A binder to this site on a bacterial Immunity protein 35 domain-containing protein faced a mixed chemical problem: covering hydrophobic side chains spread across helices and strands while accommodating exposed backbone and several carboxylates.

The target sequence: MNKDELRDRLIKEKISRSLYSLDGGLPDEKLCLDRENGYWFIYYSERGIKTGMINFPTENEACQYIYDQINEIIIDKTNNSRKRS

The starting minibinder, 93 residues long: MTPLEFLEEVKRGFKRYVDEKLNGDEQVIKSALPARTAYDSVKRRVKANISIVTVEDTVRMLRDNLKYIIENAKSEARRRFMEDLLRILEELA

This is the structural model for those sequences.
């Protein structure tokens, strides 16, 4: 999937805009997607720093990664809210 | 134990902790995201250097990432979360 498709999916699934940025930068407490020097980057941004920097050679791979991470955490949240084992 | 096998044990321990804390709390979600990206960043680095990276190197890389997040944590809740993950890492090492 590309960035536009990713944005549309996140909106359709009502994923909080507080969790991510698809336009890079140093937003506070967000998982970020950015492009630099022909590579696509995922990082977490907090207090003006980037942590957990990961690069991908393609837009498709980076977009899939950020979606999977957000979706996986939200699935765990839903399961915990509904289940008490 | 190989570095990749060790990383799977770490992933399992971190997931257990997150699952125990995850109860619709947005702050837990916001803390889990940086932990996952840091873990994945280290795992990718370990895979790229698998012939020379040791388990001890892997522990050091994870520890350094968690400490960096702790140093820059916006809230005490975030710091505590990351400190608990660091404790889990050290128990597995």
């Amino acid at each position: 999937m590309n960035k536009d498709e990713l944005r549309d999916r996140l909106i359709k699934e009502k994923i909080s805009r507080s969790l991510y940025s698809l336009d890079g930068g140093l937003p506070d407490e967000k998982l970020c997607l950015d492009r630099e020097n022909g590579y696509w980057f995922i990082y977490y941004s907090e207090r003006g720093i980037k942590t957990g920097m990961i690069n991908f050679p393609t837009e498709n791979e980076a977009c899939q990664y950020i979606y999977d991470q957000i979706n996986e955490i939200i699935i765990d949240k839903t399961n915990n809210s509904r289940k008490r084992s | 134990m190989t570095p990749l096998e060790f990383l799977e044990e770490v992933k399992r321990g971190f997931k257990r902790y997150v699952d125990e804390k995850l109860n619709g709390d947005e702050q837990v979600i916001k803390s889990a995201l940086p932990a996952r990206t840091a873990y994945d960043s280290v795992k990718r680095r370990v895979k790229a250097n698998i012939s020379i990276v040791t388990v001890e190197d892997t522990v050091r890389m994870l520890r350094d990432n968690l400490k960096y997040i702790i140093e820059n944590a916006k809230s005490e809740a975030r710091r505590r979360f990351m400190e608990d993950l660091l404790r889990i890492l050290e128990e597995l090492a």

All structures and outcomes here were computed, and none was checked by experiment. Mutations always refer to the binder.

## Mutant 1: position 74

With p.Lys74Ser, the modelled interface improved. The loop lysine had formed a salt bridge with target Asp28. Serine gave that up but hydrogen-bonded to target Glu29 and Glu46, keeping the backbone bond to Glu46. A short hydroxyl side chain apparently suited this acidic patch, and the mutant became the running best.

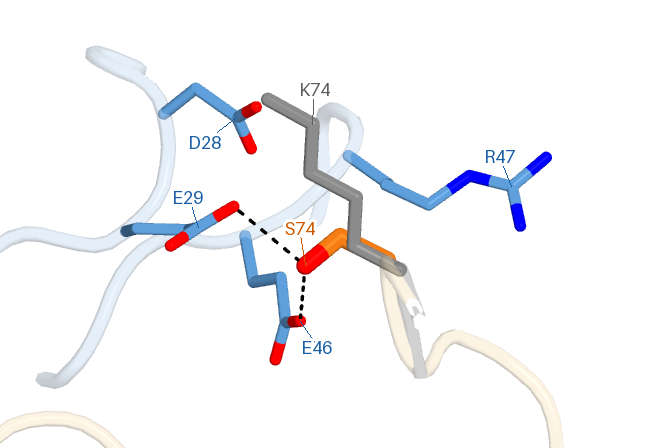
The p.Lys74Ser site with target Asp28, Glu29, Glu46 and Arg47, showing the old side chain in gray, the new in orange and target residues in blue. Only one of the repeated predictions is pictured each time, with dashes for its possible hydrogen bonds; some don't hold up in repeat predictions, and the text doesn't count them.

## Mutant 2: position 22

The prediction was essentially unchanged by p.Leu22His. Leucine had rested against target Asp76 and Lys77, whereas histidine found no lasting partner, suggesting that this loop contact contributed little. Leucine stayed.

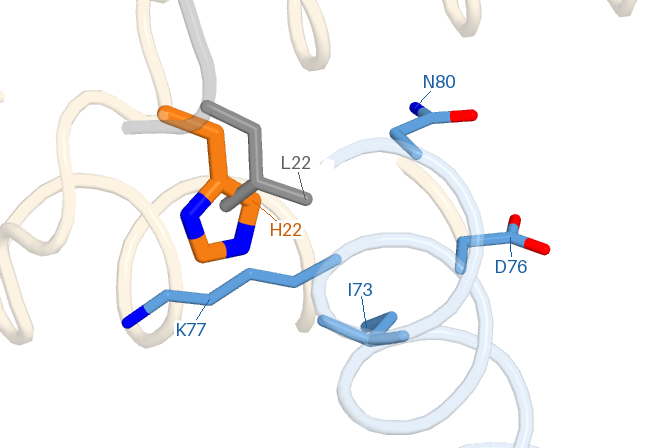
The p.Leu22His site beside target Ile73, Asp76, Lys77 and Asn80.

## Mutant 3: position 74

Predicted affinity was lower with p.Ser74Gln. Glutamine hydrogen-bonded to target Asp28 but lost serine's side-chain bonds to Glu29 and Glu46. Like lysine, it was probably too long to engage that pair in the same way, and serine was kept.

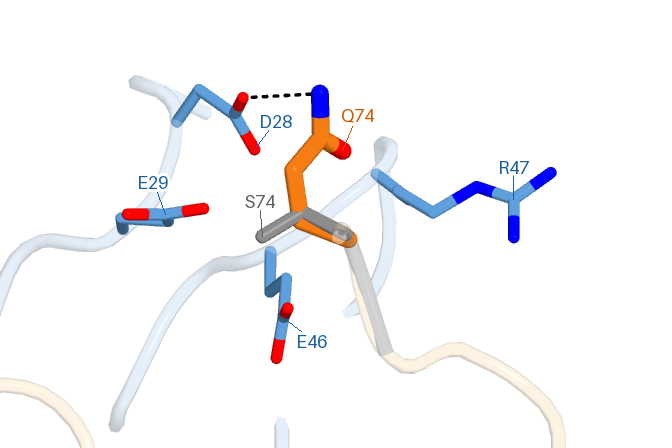
The p.Ser74Gln site among target Asp28, Glu29, Glu46 and Arg47.

## Mutant 4: position 72

The p.Asn72Ser mutant came out behind in the prediction and was dropped. Both side chains touched target Ile49 from helix 3, but binder Ser74 lost its packing against target Glu29, as did binder Leu22 against target Asp76. Asparagine may have helped position the adjoining loop.

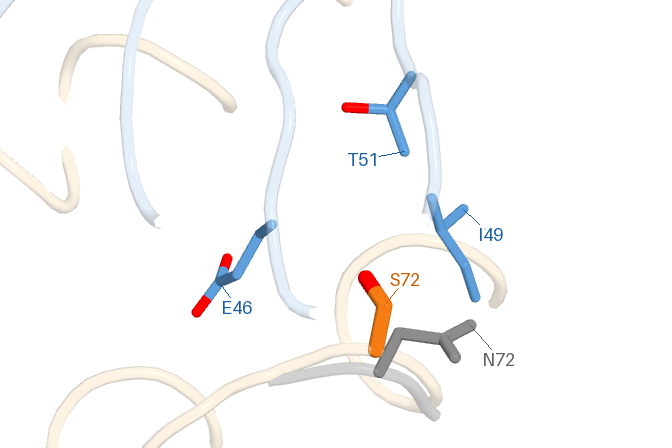
The p.Asn72Ser site near target Glu46, Ile49 and Thr51.

## Mutant 5: position 44

In helix 2, p.Arg44Lys left predicted affinity about level. Lysine kept arginine's contact with target Ile54 but neither reached Phe56 nor bonded to the Asn55 backbone. Those interactions seemed dispensable, although the running best retained arginine.

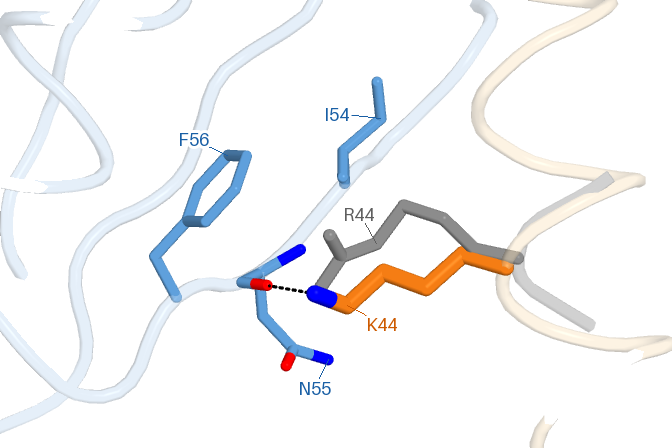
The p.Arg44Lys site opposite target Ile54, Asn55 and Phe56.

## Mutant 6: position 38

With p.Ala38Gly, the design came out far behind in the prediction. Alanine had only grazed target Gly52, yet the mutant could not be placed reliably on the target and was discarded. Glycine's flexibility and lack of a side chain may have destabilized helix 2, the main contact helix.

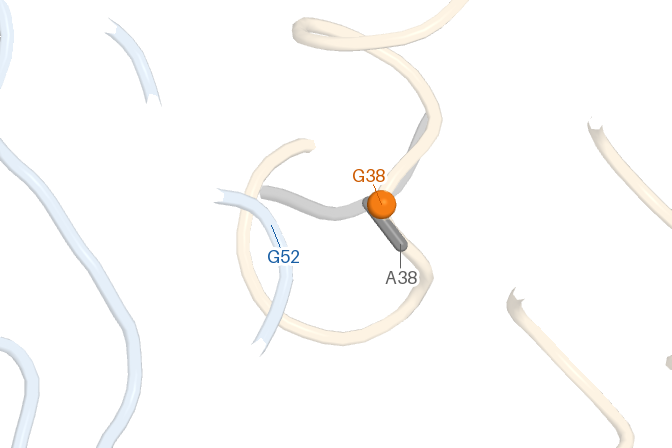
The p.Ala38Gly mutant superimposed on the earlier design's pose, near target Gly52.

## Mutant 7: position 36

The modelled interface deteriorated with p.Arg36Glu. From helix 2, arginine had lain against target Gln69 and formed a salt bridge with Glu72. Glutamate put a like charge beside that carboxylate, and a new bridge to it from binder Lys11 evidently did not compensate.

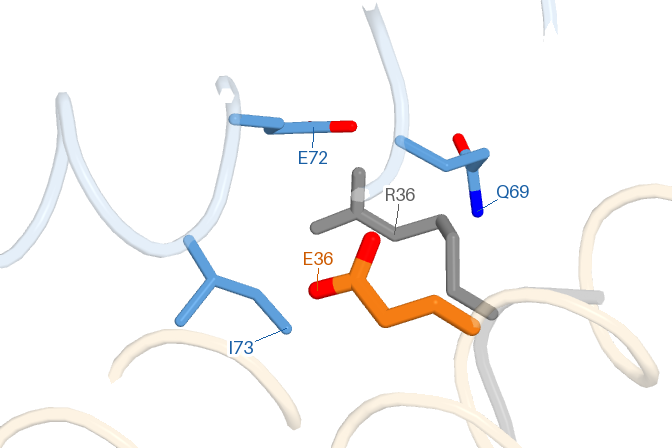
The p.Arg36Glu site facing target Gln69, Glu72 and Ile73.

## Mutant 8: position 36

For p.Arg36Val, predicted affinity was also lower than for the running best. Valine touched target Gln69 and Ile73 but could not pair with Glu72. Since a neutral residue also fell short, the salt bridge itself probably mattered. Arginine stayed.

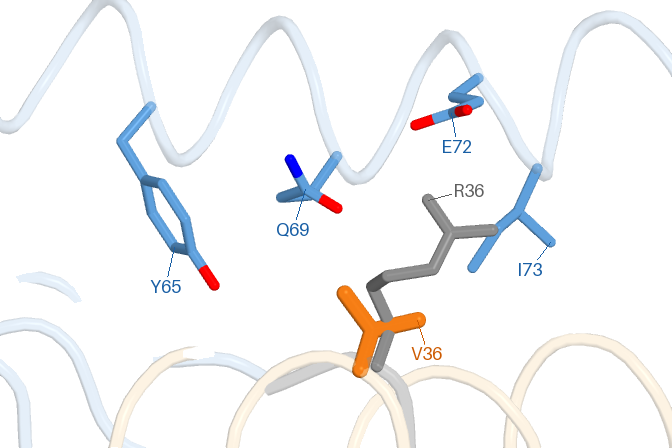
The p.Arg36Val site with target Tyr65, Gln69, Glu72 and Ile73.

## Mutant 9: position 23

The loop mutation p.Asn23Arg made no appreciable difference to the prediction and was not kept. Asparagine had merely brushed target Ser81, and arginine made no persistent contact, consistent with a peripheral position.

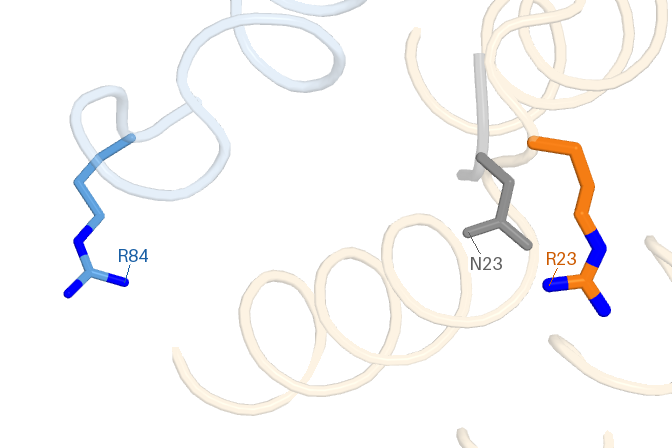
The p.Asn23Arg site near target Arg84.

## Mutant 10: position 41

The p.Ser41Arg mutant roughly tied with the running best in the prediction. Both residues lay against target Gly52 and Ile54 and hydrogen-bonded to the Met53 backbone. This helix 2 position apparently had room for a longer donor without benefiting from it, and serine remained.

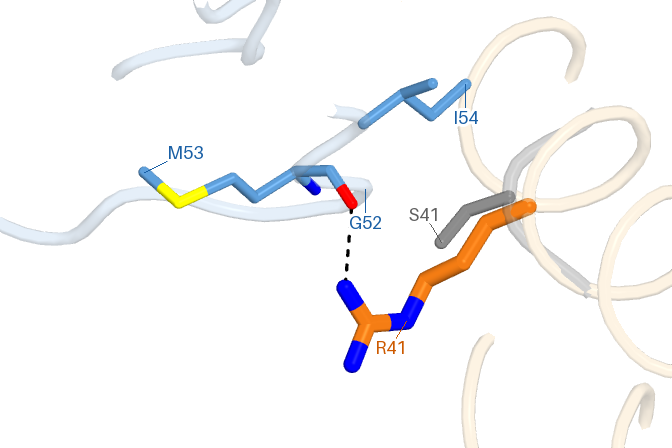
The p.Ser41Arg site along target Gly52, Met53 and Ile54.

## Mutant 11: position 69

After p.Ile69Asn in helix 3, the modelled interface deteriorated. Isoleucine had sat against target Thr51, while asparagine only skimmed Thr51 and Gly52, and contacts shifted along binder helix 2. The loss of hydrophobic packing was the likely cost, and isoleucine was retained.

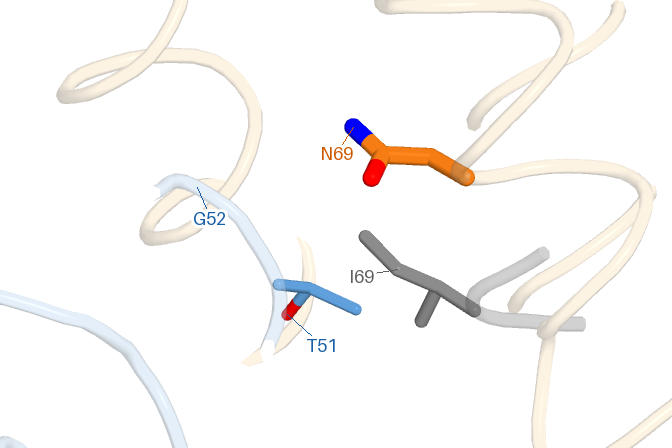
The p.Ile69Asn site beside target Thr51 and Gly52.

## Mutant 12: position 38

Predicted affinity was far higher with p.Ala38Met, which joined Ser74 in the running best. Direct contact did not explain this, since methionine, like alanine, scarcely reached target Gly52. Elsewhere, binder Leu33 and Arg36 gained packing against target Gln69 and Glu72, respectively, and target Tyr44 gained a hydrogen bond from binder Arg78 while losing one to the backbone of binder Lys30. The order of glycine, alanine and methionine suggested that a larger, helix-compatible side chain better supported helix 2.

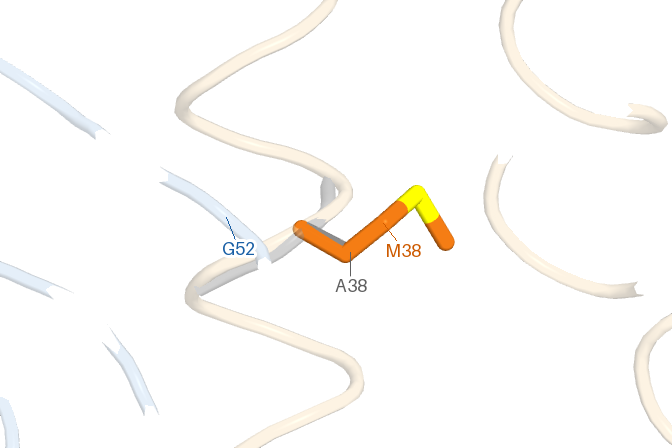
The p.Ala38Met site near target Gly52.

## Mutant 13: position 19

With p.Asp19Ser in helix 1, the prediction hardly moved. Aspartate had been close to the like charge of target Asp76, and serine had no stable partner. Relieving that repulsion alone seemed to offer little, and the mutation was not carried forward.

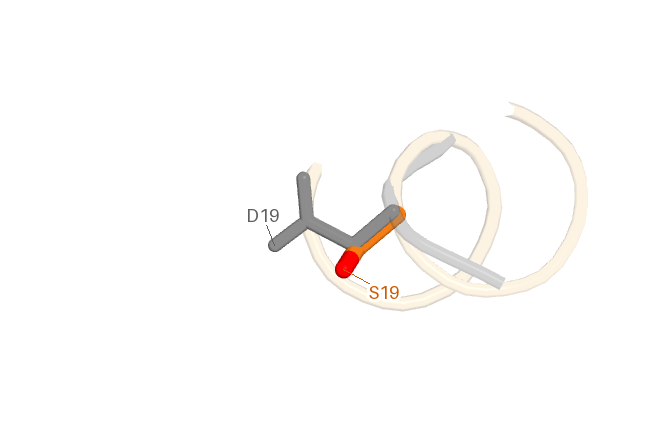
The p.Asp19Ser site, with no target residue close enough to be drawn.

## Mutant 14: position 72

The modelled interface deteriorated sharply with p.Asn72Met. Methionine still touched target Ile49, and binder Arg36 even gained contact with target Ile73, so the contacts did not explain the drop. As with serine here, a local structural role of asparagine may have been lost. Asparagine stayed.

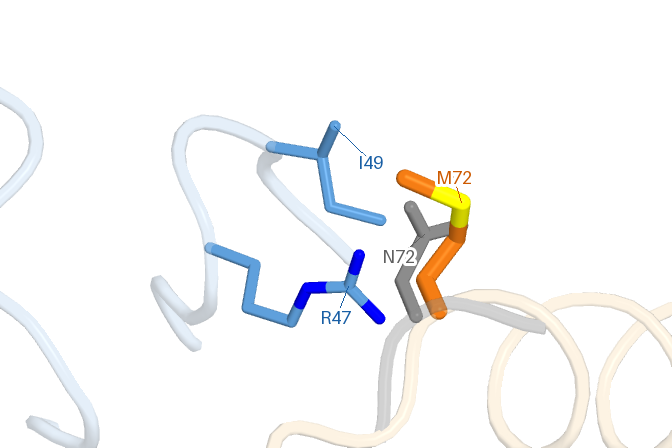
The p.Asn72Met site beside target Arg47 and Ile49.

## Mutant 15: positions 19 and 34

The double mutant p.Asp19His + p.Pro34Ser came out ahead in the prediction and became the running best. Histidine removed the negative charge near target Asp76 and leaned against Asn80. Serine kept proline's contact with target Tyr44 while restoring a backbone NH, possibly easing strain in helix 2. Binder Glu26 gained hydrogen bonds to target Ser16 and Ser18, although some packing elsewhere was lost. Neither mutation was tried alone, so neither could take the credit.

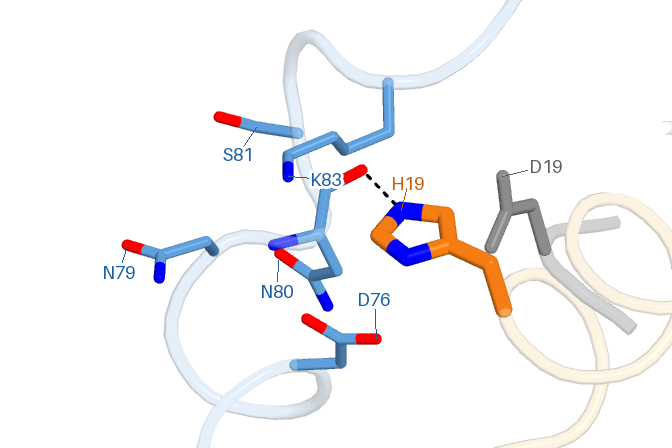
The p.Asp19His site with target Asp76, Asn79, Asn80, Ser81 and Lys83.

## Mutant 16: position 34

Introducing p.Ser34Val lowered predicted affinity, so serine stayed. Valine still met target Tyr44, but binder Lys30 lost its backbone hydrogen bond to that tyrosine while gaining a salt bridge with target Glu29, and binder Thr37 lost contact with target Tyr43. A β-branched side chain may have fitted this helical position poorly.

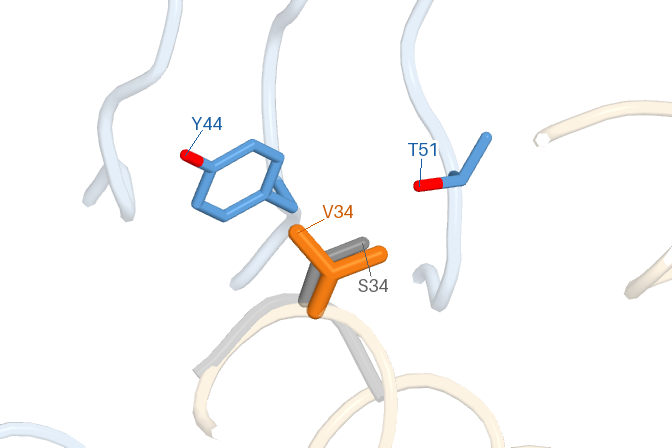
The p.Ser34Val site near target Tyr44 and Thr51.

## What the predictions favored

The overall best design, p.Asp19His + p.Pro34Ser + p.Ala38Met + p.Lys74Ser, came out far ahead of the start in the prediction, with a confidently modelled interface.

Its sequence: MTPLEFLEEVKRGFKRYVHEKLNGDEQVIKSALSARTMYDSVKRRVKANISIVTVEDTVRMLRDNLKYIIENASSEARRRFMEDLLRILEELA

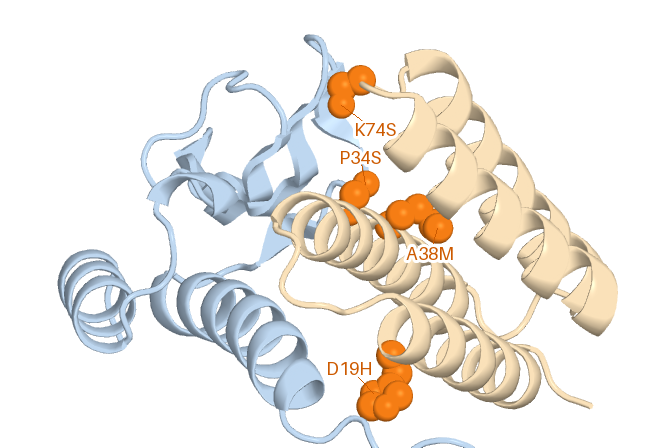
The final complex, with the target in pale blue, the binder in pale orange and side chains that differ from the start as orange spheres.

Binder helix 2 carried most of the modelled interface. Its nonpolar Ile29, Ala32 and Leu33 gathered around target Ile73, its Asp40 hydrogen-bonded to target Tyr65, and its Ser41 and Arg44 bonded to the target's strand backbone. Beyond that helix, binder Tyr68 covered target Ile49 and Thr51, and binder Arg78 paired with target Glu29 and Glu46.

The predictions favored a positive charge at binder position 36 opposite target Glu72, a hydrophobic residue at 69 against target Thr51, and a short hydrogen-bond donor at 74 for target Glu29 and Glu46. They also favored methionine at 38 and asparagine at 72, perhaps for structural reasons, and histidine at 19 together with serine at 34. Binder positions 22, 23, 41 and 44 tolerated the replacements tried. The predicted choices to avoid were valine at 34, glutamate or valine at 36, asparagine at 69, serine at 72, long side chains at 74 and, above all, glycine at 38 or methionine at 72.